# Design review: an antibody Fv against EthD

## The starting design

The target was the ethyl tert-butyl ether degradation protein EthD from Helotiales, possibly a single domain of it. All structures and outcomes here were computed, and none came from an assay.

Target sequence: MASQEIVVTLLYPATEKFDMNYYLTSHMATVEKQFTPTGLTKWQVVKAAPDTGYSTVCHLWFKSKEAADECFASAGNIMADIPNYTDVKPVTIGGQVVGGN

Starting Fv: VH: QVQLQQSGPEDVKPGASVKISCKASGYSITSSHYTWNWVKQSPGKGLEWLAHIWPGGVTIYNPSLKSRATLTVDKSSSTVYLELRSLTSEDSSVYYCARGDNYKLTDALDYWGQGTTVTVSS VL: DIVMTQTPSSLPVSLGDQASISCRSSQSVNQWTFFTDLEWYLQKPGQSPKLLIYKVSTRASGVPDRFSGSGSGTDFTLKISRVEAEDLGIYYCFQSSQYPYTFGAGTKLELK

Structure prediction before any mutation:
Amino acid sequence: MASQEIVVTLLYPATEKFDMNYYLTSHMATVEKQFTPTGLTKWQVVKAAPDTGYSTVCHLWFKSKEAADECFASAGNIMADIPNYTDVKPVTIGGQVVGGN
Amino acid sequence: QVQLQQSGPEDVKPGASVKISCKASGYSITSSHYTWNWVKQSPGKGLEWLAHIWPGGVTIYNPSLKSRATLTVDKSSSTVYLELRSLTSEDSSVYYCARGDNYKLTDALDYWGQGTTVTVSS
Amino acid sequence: DIVMTQTPSSLPVSLGDQASISCRSSQSVNQWTFFTDLEWYLQKPGQSPKLLIYKVSTRASGVPDRFSGSGSGTDFTLKISRVEAEDLGIYYCFQSSQYPYTFGAGTKLELK
Repeated sequence: MASQEIVVTLLYPATEKFDMNYYLTSHMATVEKQFTPTGLTKWQVVKAAPDTGYSTVCHLWFKSKEAADECFASAGNIMADIPNYTDVKPVTIGGQVVGGN
Repeated sequence: QVQLQQSGPEDVKPGASVKISCKASGYSITSSHYTWNWVKQSPGKGLEWLAHIWPGGVTIYNPSLKSRATLTVDKSSSTVYLELRSLTSEDSSVYYCARGDNYKLTDALDYWGQGTTVTVSS
Repeated sequence: DIVMTQTPSSLPVSLGDQASISCRSSQSVNQWTFFTDLEWYLQKPGQSPKLLIYKVSTRASGVPDRFSGSGSGTDFTLKISRVEAEDLGIYYCFQSSQYPYTFGAGTKLELK
């Protein structure tokens, strides 16, 4: 369904510093509150399997590319919060959803 | 005091492989703040980012390499390697290693090696 | 891939001139990401590139304040308020926001 839906995936390279509790209870709560009105439809945080080189993966679904662009443009406070849970820049992959349930 | 010292020039034939080294000193190479990057400079074509590797092993390659490259790290010698396979004349270039400093949520290349010239000629 | 187009390709100057170099991307450098990472490097003859500016406008350590960077989205500018002889060389912009990271083709700053 949904030819317009997109996903942005953030993959955090493994580090000694990733505060998962803060990330889930504070950072992602802010993300949800701020981005849901603009078109964030789902988020999912995965504790990566051992030996992947990553510690944490976050998936963000947006109803459209336009909605995602608006969220990116208004993300200043979200970006400023990153040092509270990690010290590394995530690898980011984005794209259009072309299948699913 | 940060230094990246690369291996010397390589003269090779088409179809061969080359392995270039980059030895780092003056900082902790196991810190998650830093990446090792490789950048190619072709005559007349400027600069091309090739790949980077994190201390934990995450590696991202430019698709232009078409799976012909492998980055490896020897932590005990503070050395990163770039292996390039199936070389053609288009691979004749200067290859730089460079440190990416991710501490301020950037991947800016703040220190560079001296470059390694690879010449592929038949 | 994001194509970075620099203009001009060659910029002849006299010492003391202001210089302005443009870098334009084929699409927003943060099209699929929250990060806007745009850098400027100077390569002097016979030397490795040297970082001047990162995060669009932040000067690297030891870089004189006559260098300034600005821009957003698809349009970025490096300005040199008064060109000195040590500033001559080739300037490259670089986006490190989206893989693969890409350089501009360079702008040669040279004496008239």

Numbering runs sequentially along each chain, without an antibody numbering scheme. Binder residues are marked VH or VL, and unmarked residues belong to the target.

In the starting model, CDR-L1 laid a run of aromatic side chains on the target. VL Trp32 lay against Ile6, Lys65, Gly94 and Gly95, VL Phe34 occupied a hydrophobic, mostly helical patch, and VL Phe35 spanned Met79, Ile82, Lys89 and Pro90. Lys89 also formed a salt bridge with VL Asp37 and a hydrogen bond with the backbone of VL Ser96. CDR-H3 ran along Ile82, Pro83 and the loop carrying Lys89, while CDR-H1 and CDR-H2 reached Pro13, Thr15, Gly53, Tyr54, Asp87 and Val88.

Each mutant was built on the current lead, at first this design, and compared with it.

## The Lys89 loop and the CDR-L1 contacts

Versus the starting design, the VL F35V mutant was probably a far weaker binder. The phenylalanine had bridged the helical Met79 and Ile82 and the loop residues Lys89 and Pro90. With valine, the complex could not be modelled reliably. A short, branched side chain presumably could not cover the same nonpolar surface.

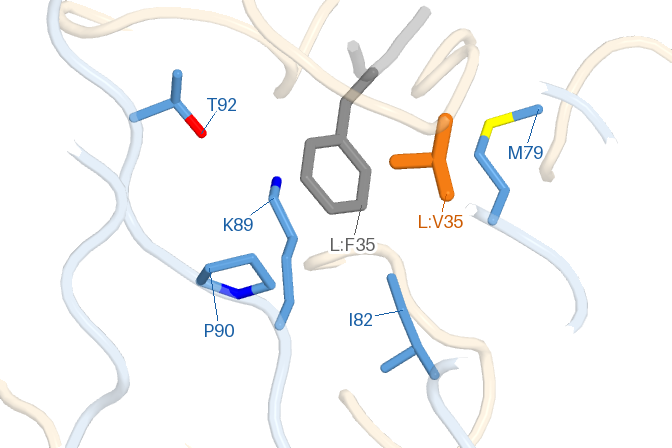
VL F35V near target Met79, Ile82, Lys89 and Pro90, with the old side chain in gray, the new one in orange and target residues in blue. Here and below, any dashes link polar atoms that lie close in one sampled model; the text follows the consensus of the predictions, so the two can differ.

The VH N102I mutant was classed as strongly affinity-reducing in the prediction. In CDR-H3, the asparagine had rested on Val88 and Lys89 and hydrogen-bonded to the Lys89 backbone. The mutant had no dependable placement, so the cause was uncertain, but a rigid, nonpolar side chain may suit this loop less well than an amide.

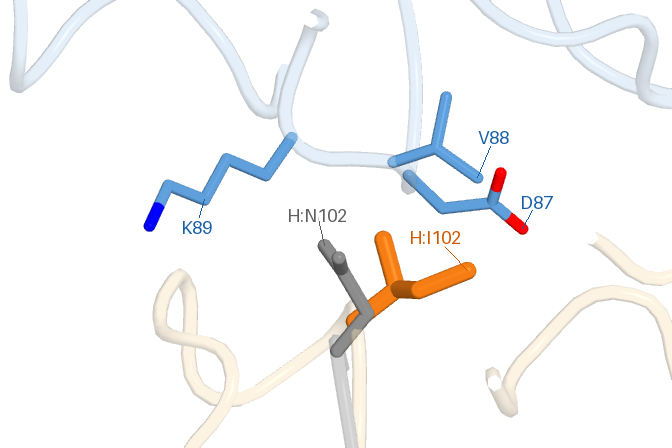
VH N102I laid onto the earlier design's pose, beside target Asp87, Val88 and Lys89.

VH T106D+VL Q31W gave a much worse predicted binder. VH Thr106 had only grazed Lys89, whereas VL Gln31 had leaned on Lys65 and hydrogen-bonded to it through its own backbone. No trustworthy complex emerged, and the loss could not be divided between the added charge and the bulky indole.

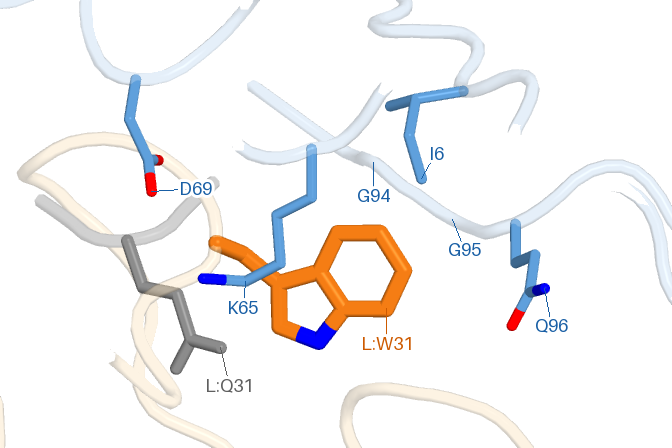
VL Q31W with target Ile6, Lys65, Asp69 and Gly94 to Gln96.

Against the current lead, VL W32H was expected to bind far more weakly. The tryptophan had covered Ile6, Lys65, Gly94 and Gly95, and the histidine mutant could not be placed with confidence. Glycines leave a strand's backbone open to a broad, flat ring, and the smaller, more polar imidazole probably covered too little of it.

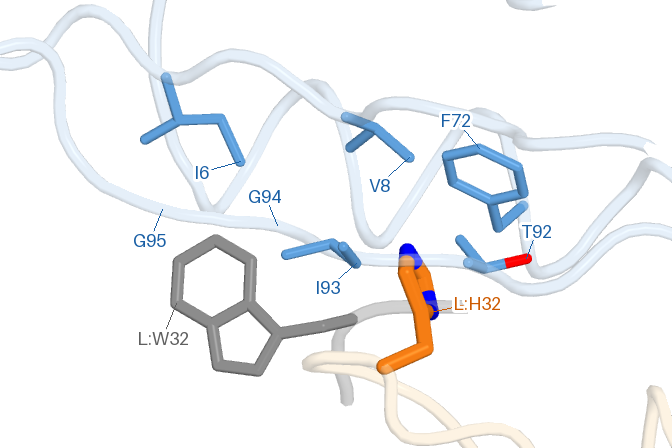
VL W32H near target Ile6, Val8, Phe72 and Thr92 to Gly95.

## Val91 and the surface around Met79

The VL Y99H mutant was classed as affinity-enhancing by the calculation and became the current lead. The CDR-L3 tyrosine had packed against the strand residue Val91, which the histidine hardly reached. Instead, VH Trp54 moved its contact from Val88 to Val91, and VH Ile60 joined it there. The smaller ring may have let these hydrophobic CDR-H2 side chains settle onto the valine.

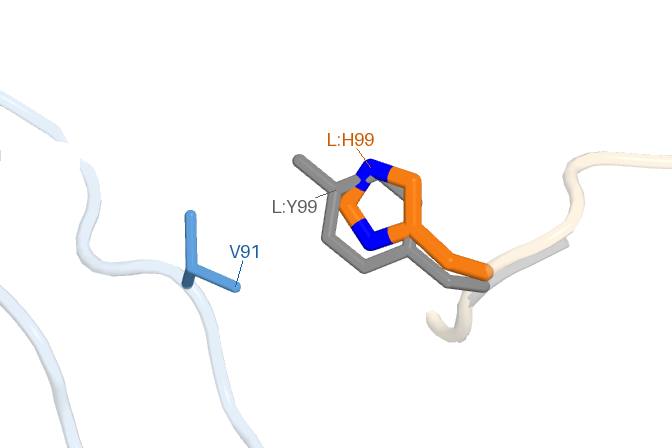
VL Y99H beside target Val91.

VL F35R produced a much worse binder in the model. The arginine still touched Met79 and Lys89 but lost Ile82 and Pro90, and it brought a positive charge close to Lys89. VH Asn102 also lost its packing on Val88 and Lys89. Together with the valine result, this suggested a need for broad nonpolar coverage, with repulsion a likely extra cost here.

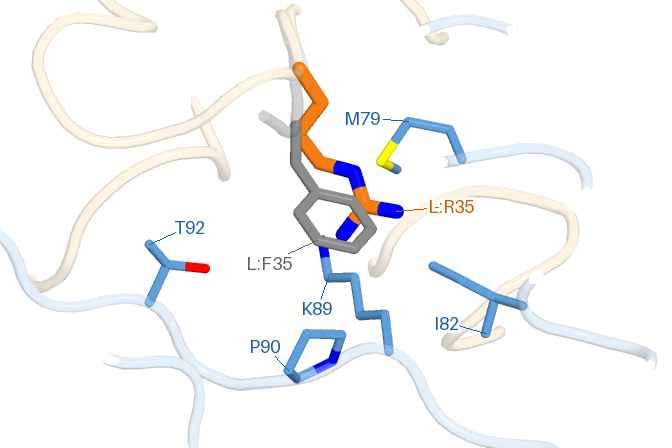
VL F35R among target Met79, Ile82, Lys89, Pro90 and Thr92.

## Thr15, Asp87 and the helical face

Compared with the current lead, VH S32A+Y103D was probably about as good a binder, and it was not carried forward. The CDR-H1 alanine stayed against Thr15 without the serine's hydrogen bond, and VH Asp103, like the tyrosine before it, only brushed Asp87. That hydrogen bond appeared dispensable, unless the two changes offset each other.

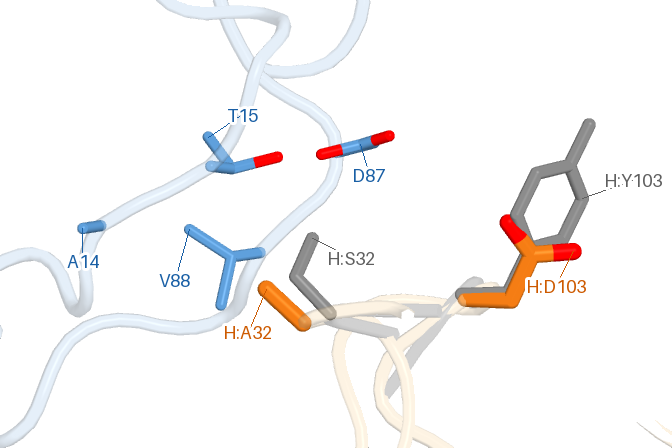
VH S32A+Y103D with target Ala14, Thr15, Asp87 and Val88.

The VL Q31F mutant came out as affinity-enhancing in the prediction and took over as the current lead. Like the glutamine, the phenylalanine packed on Lys65 and kept the backbone hydrogen bond to it, while VH Asn102 lost its packing on Lys89. These contacts did not explain the gain, although a phenyl ring could plausibly lie better along a lysine's hydrocarbon chain.

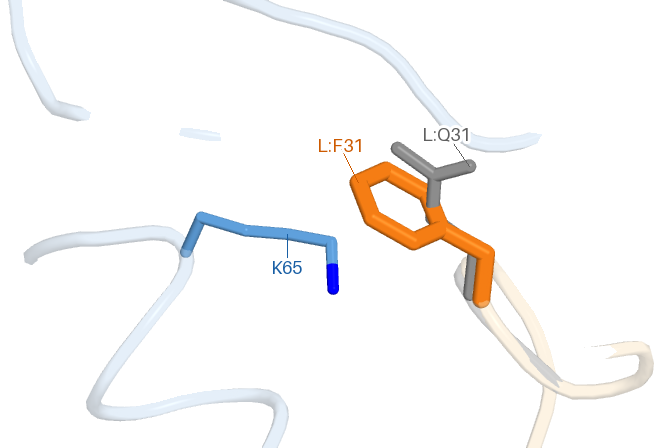
VL Q31F beside target Lys65.

VH L105D+VL F34M yielded a far worse predicted binder, with no reliable binding geometry. VH Leu105 had covered Ile82, Pro83 and Val88, and VL Phe34 had sat among the target's Phe35, Leu60, Phe72, Ala75 and Met79. Putting a carboxylate on a nonpolar surface or removing a ring from a hydrophobic cluster could each have been costly, but neither change was tested alone.

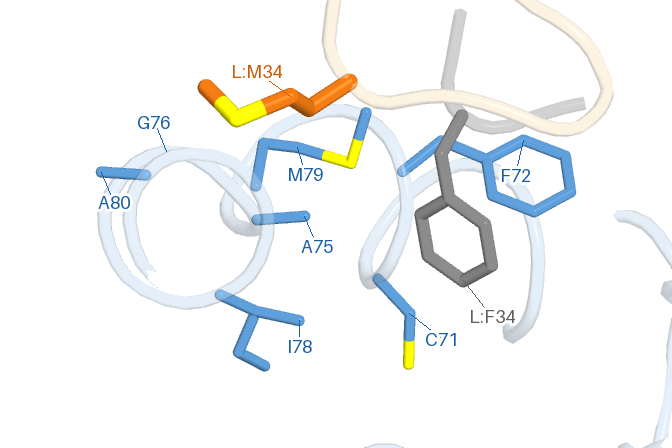
VL F34M laid onto the earlier design's pose, near target Phe72, Ala75 and Met79.

Relative to the current lead, VH N102Y+VL F31S was likely to bind much more weakly. VH Tyr102 touched Ile82 and Lys89 as well as Val88, but VH Leu105 lost Ile82 and Val88, as if displaced by the ring. VL Ser31 kept the backbone hydrogen bond to Lys65 without packing on it, and VL Thr33 lost a hydrogen bond to Thr92. Either change could have been responsible.

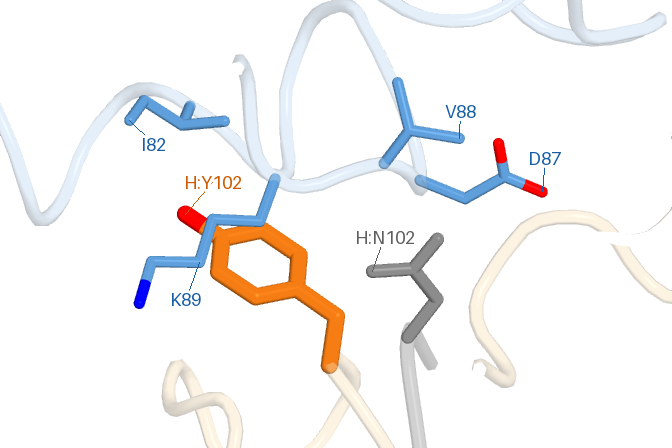
VH N102Y with target Ile82, Asp87, Val88 and Lys89.

The VL F31V mutant was predicted to be strongly affinity-reducing. The backbone hydrogen bond to Lys65 survived, but the side-chain packing disappeared. Since glutamine and phenylalanine had both reached the lysine, while valine and serine had not, reach seemed to matter more than hydrophobicity alone.

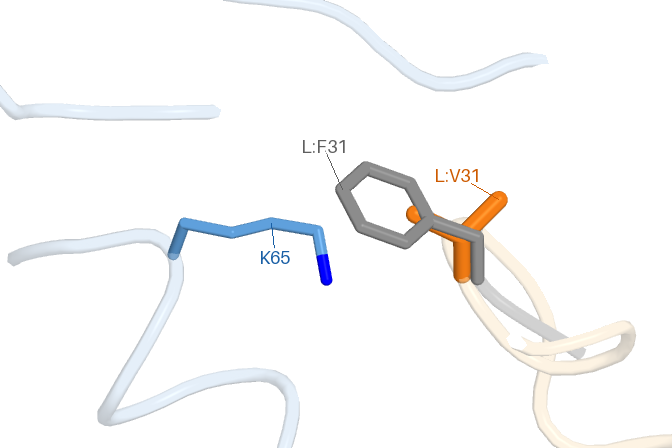
VL F31V beside target Lys65.

## CDR-H3 along Asp87 to Lys89

VH N102Q+Y103S gave a better predicted binder and became the current lead. VH Gln102 packed on both Val88 and Lys89, where the asparagine had by then held only Val88. VH Ser103 traded the tyrosine's packing on Asp87 for a hydrogen bond between the two backbones. VH Ser32 also regained a hydrogen bond to Thr15, while VH Leu105 let go of Val88. A longer amide beside a smaller residue may have fitted the loop more closely, though their contributions could not be separated.

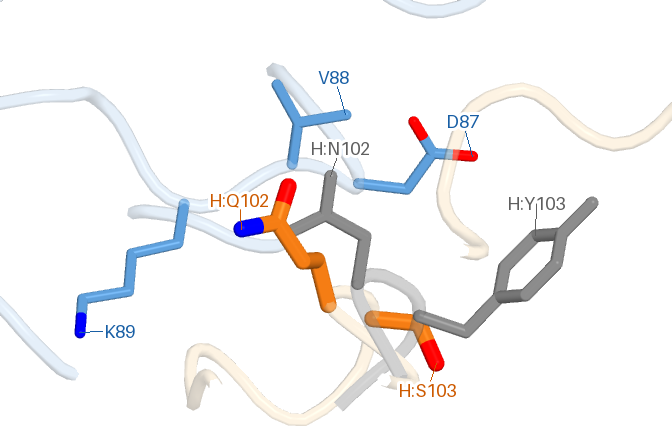
VH N102Q+Y103S along target Asp87, Val88 and Lys89.

Versus the current lead, VH D107Q was probably the weaker binder. The aspartate had formed a salt bridge with Lys89, which the neutral glutamine scarcely touched, and the backbone bond from VH Ser103 to Asp87 was lost too. New hydrogen bonds appeared from VH Ser32 to Asp87 and from VH Gln102 to the Lys89 backbone, and VL His99 packed on Val91. These apparently did not make up for the missing charge pair.

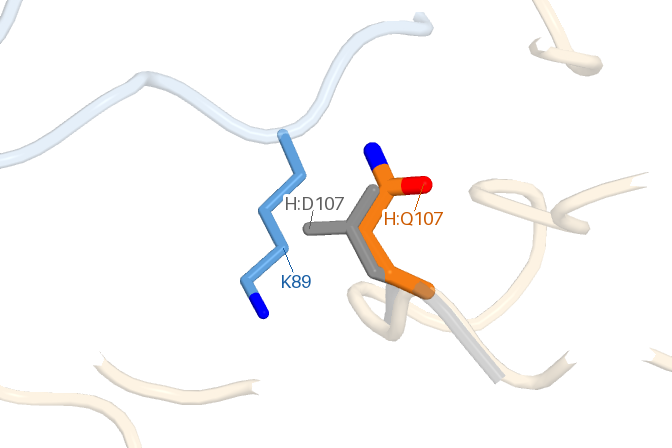
VH D107Q beside target Lys89.

## The Tyr54 loop and the Gly94 strand

The VH V58R mutant was classed as strongly affinity-reducing in the calculation. The CDR-H2 arginine kept the valine's packing on Gly53 and Tyr54 and added a hydrogen bond to Tyr54. Elsewhere, VL Phe34 picked up Leu10 and VL His99 picked up Val91, while VH Ser103 lost its backbone bond to Asp87. The contacts did not account for so large a drop, though a long, charged side chain may have been costly to accommodate.

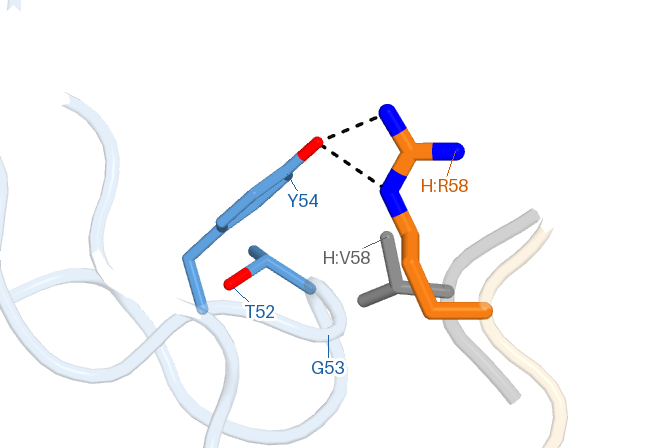
VH V58R with target Thr52, Gly53 and Tyr54.

VH Q102R+VL W32R made a much worse predicted binder, for which no convincing complex was found. The changes removed the glutamine from Val88 and Lys89 and the indole from Ile6, Lys65, Gly94 and Gly95. Each put a positive charge at a position that had touched a target lysine, so repulsion and lost packing were both plausible, and neither change could be singled out.

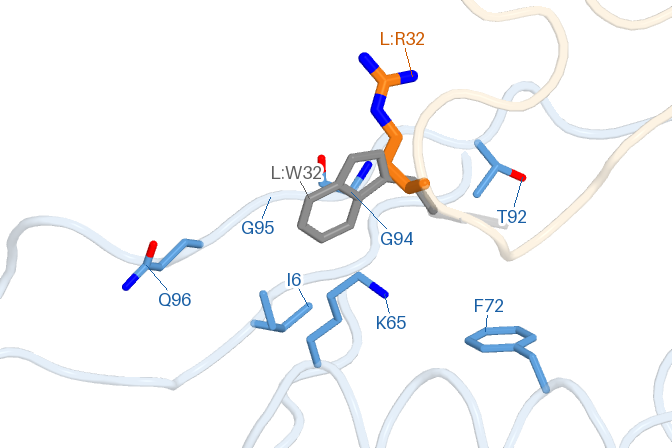
VL W32R near target Ile6, Lys65, Phe72 and Gly94 to Gln96.

## The resulting design

The best design overall carried VH N102Q+Y103S and VL Q31F+Y99H. It was predicted to bind far better than the start, and its interface was modelled with confidence.

Final Fv: VH: QVQLQQSGPEDVKPGASVKISCKASGYSITSSHYTWNWVKQSPGKGLEWLAHIWPGGVTIYNPSLKSRATLTVDKSSSTVYLELRSLTSEDSSVYYCARGDQSKLTDALDYWGQGTTVTVSS VL: DIVMTQTPSSLPVSLGDQASISCRSSQSVNFWTFFTDLEWYLQKPGQSPKLLIYKVSTRASGVPDRFSGSGSGTDFTLKISRVEAEDLGIYYCFQSSQHPYTFGAGTKLELK

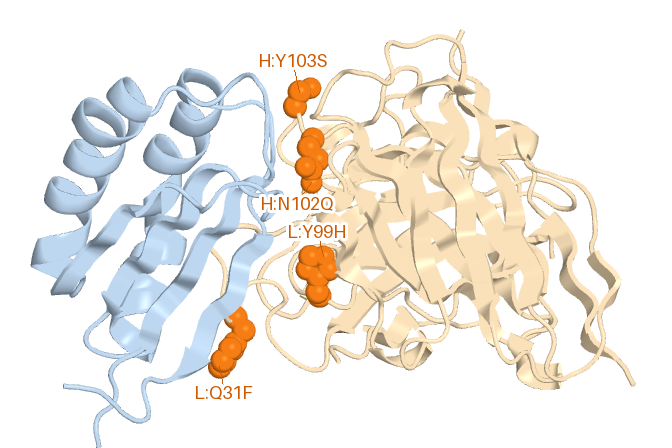
The whole final complex, with the target in pale blue, the binder in pale orange and the side chains that differ from the start as orange spheres.

## What the target wants from a binder

The predictions favored large aromatics on CDR-L1: phenylalanine at VL 31 against Lys65, tryptophan at VL 32 over Ile6, Gly94 and Gly95, and phenylalanine at VL 35 across Met79, Lys89 and Pro90. VL Phe34 and VH Leu105 also covered hydrophobic patches and looked worth keeping, though they were only changed together.

Around Lys89, the models favored negative charge, supplied by VH Asp107 and by the untested VL Asp37. Along the same loop they preferred glutamine at VH 102 paired with serine at VH 103. At Val91 they favored histidine over tyrosine at VL 99, with VH Trp54 and VH Ile60 doing the packing, and against Gly53 and Tyr54 they preferred valine to arginine at VH 58.

The predictions argued against shrinking the CDR-L1 aromatics, placing isoleucine at VH 102, neutralizing VH Asp107, or bringing arginine close to Lys89. Added contacts alone were a poor guide, since several mutants gained hydrogen bonds or packing and were still predicted to bind worse.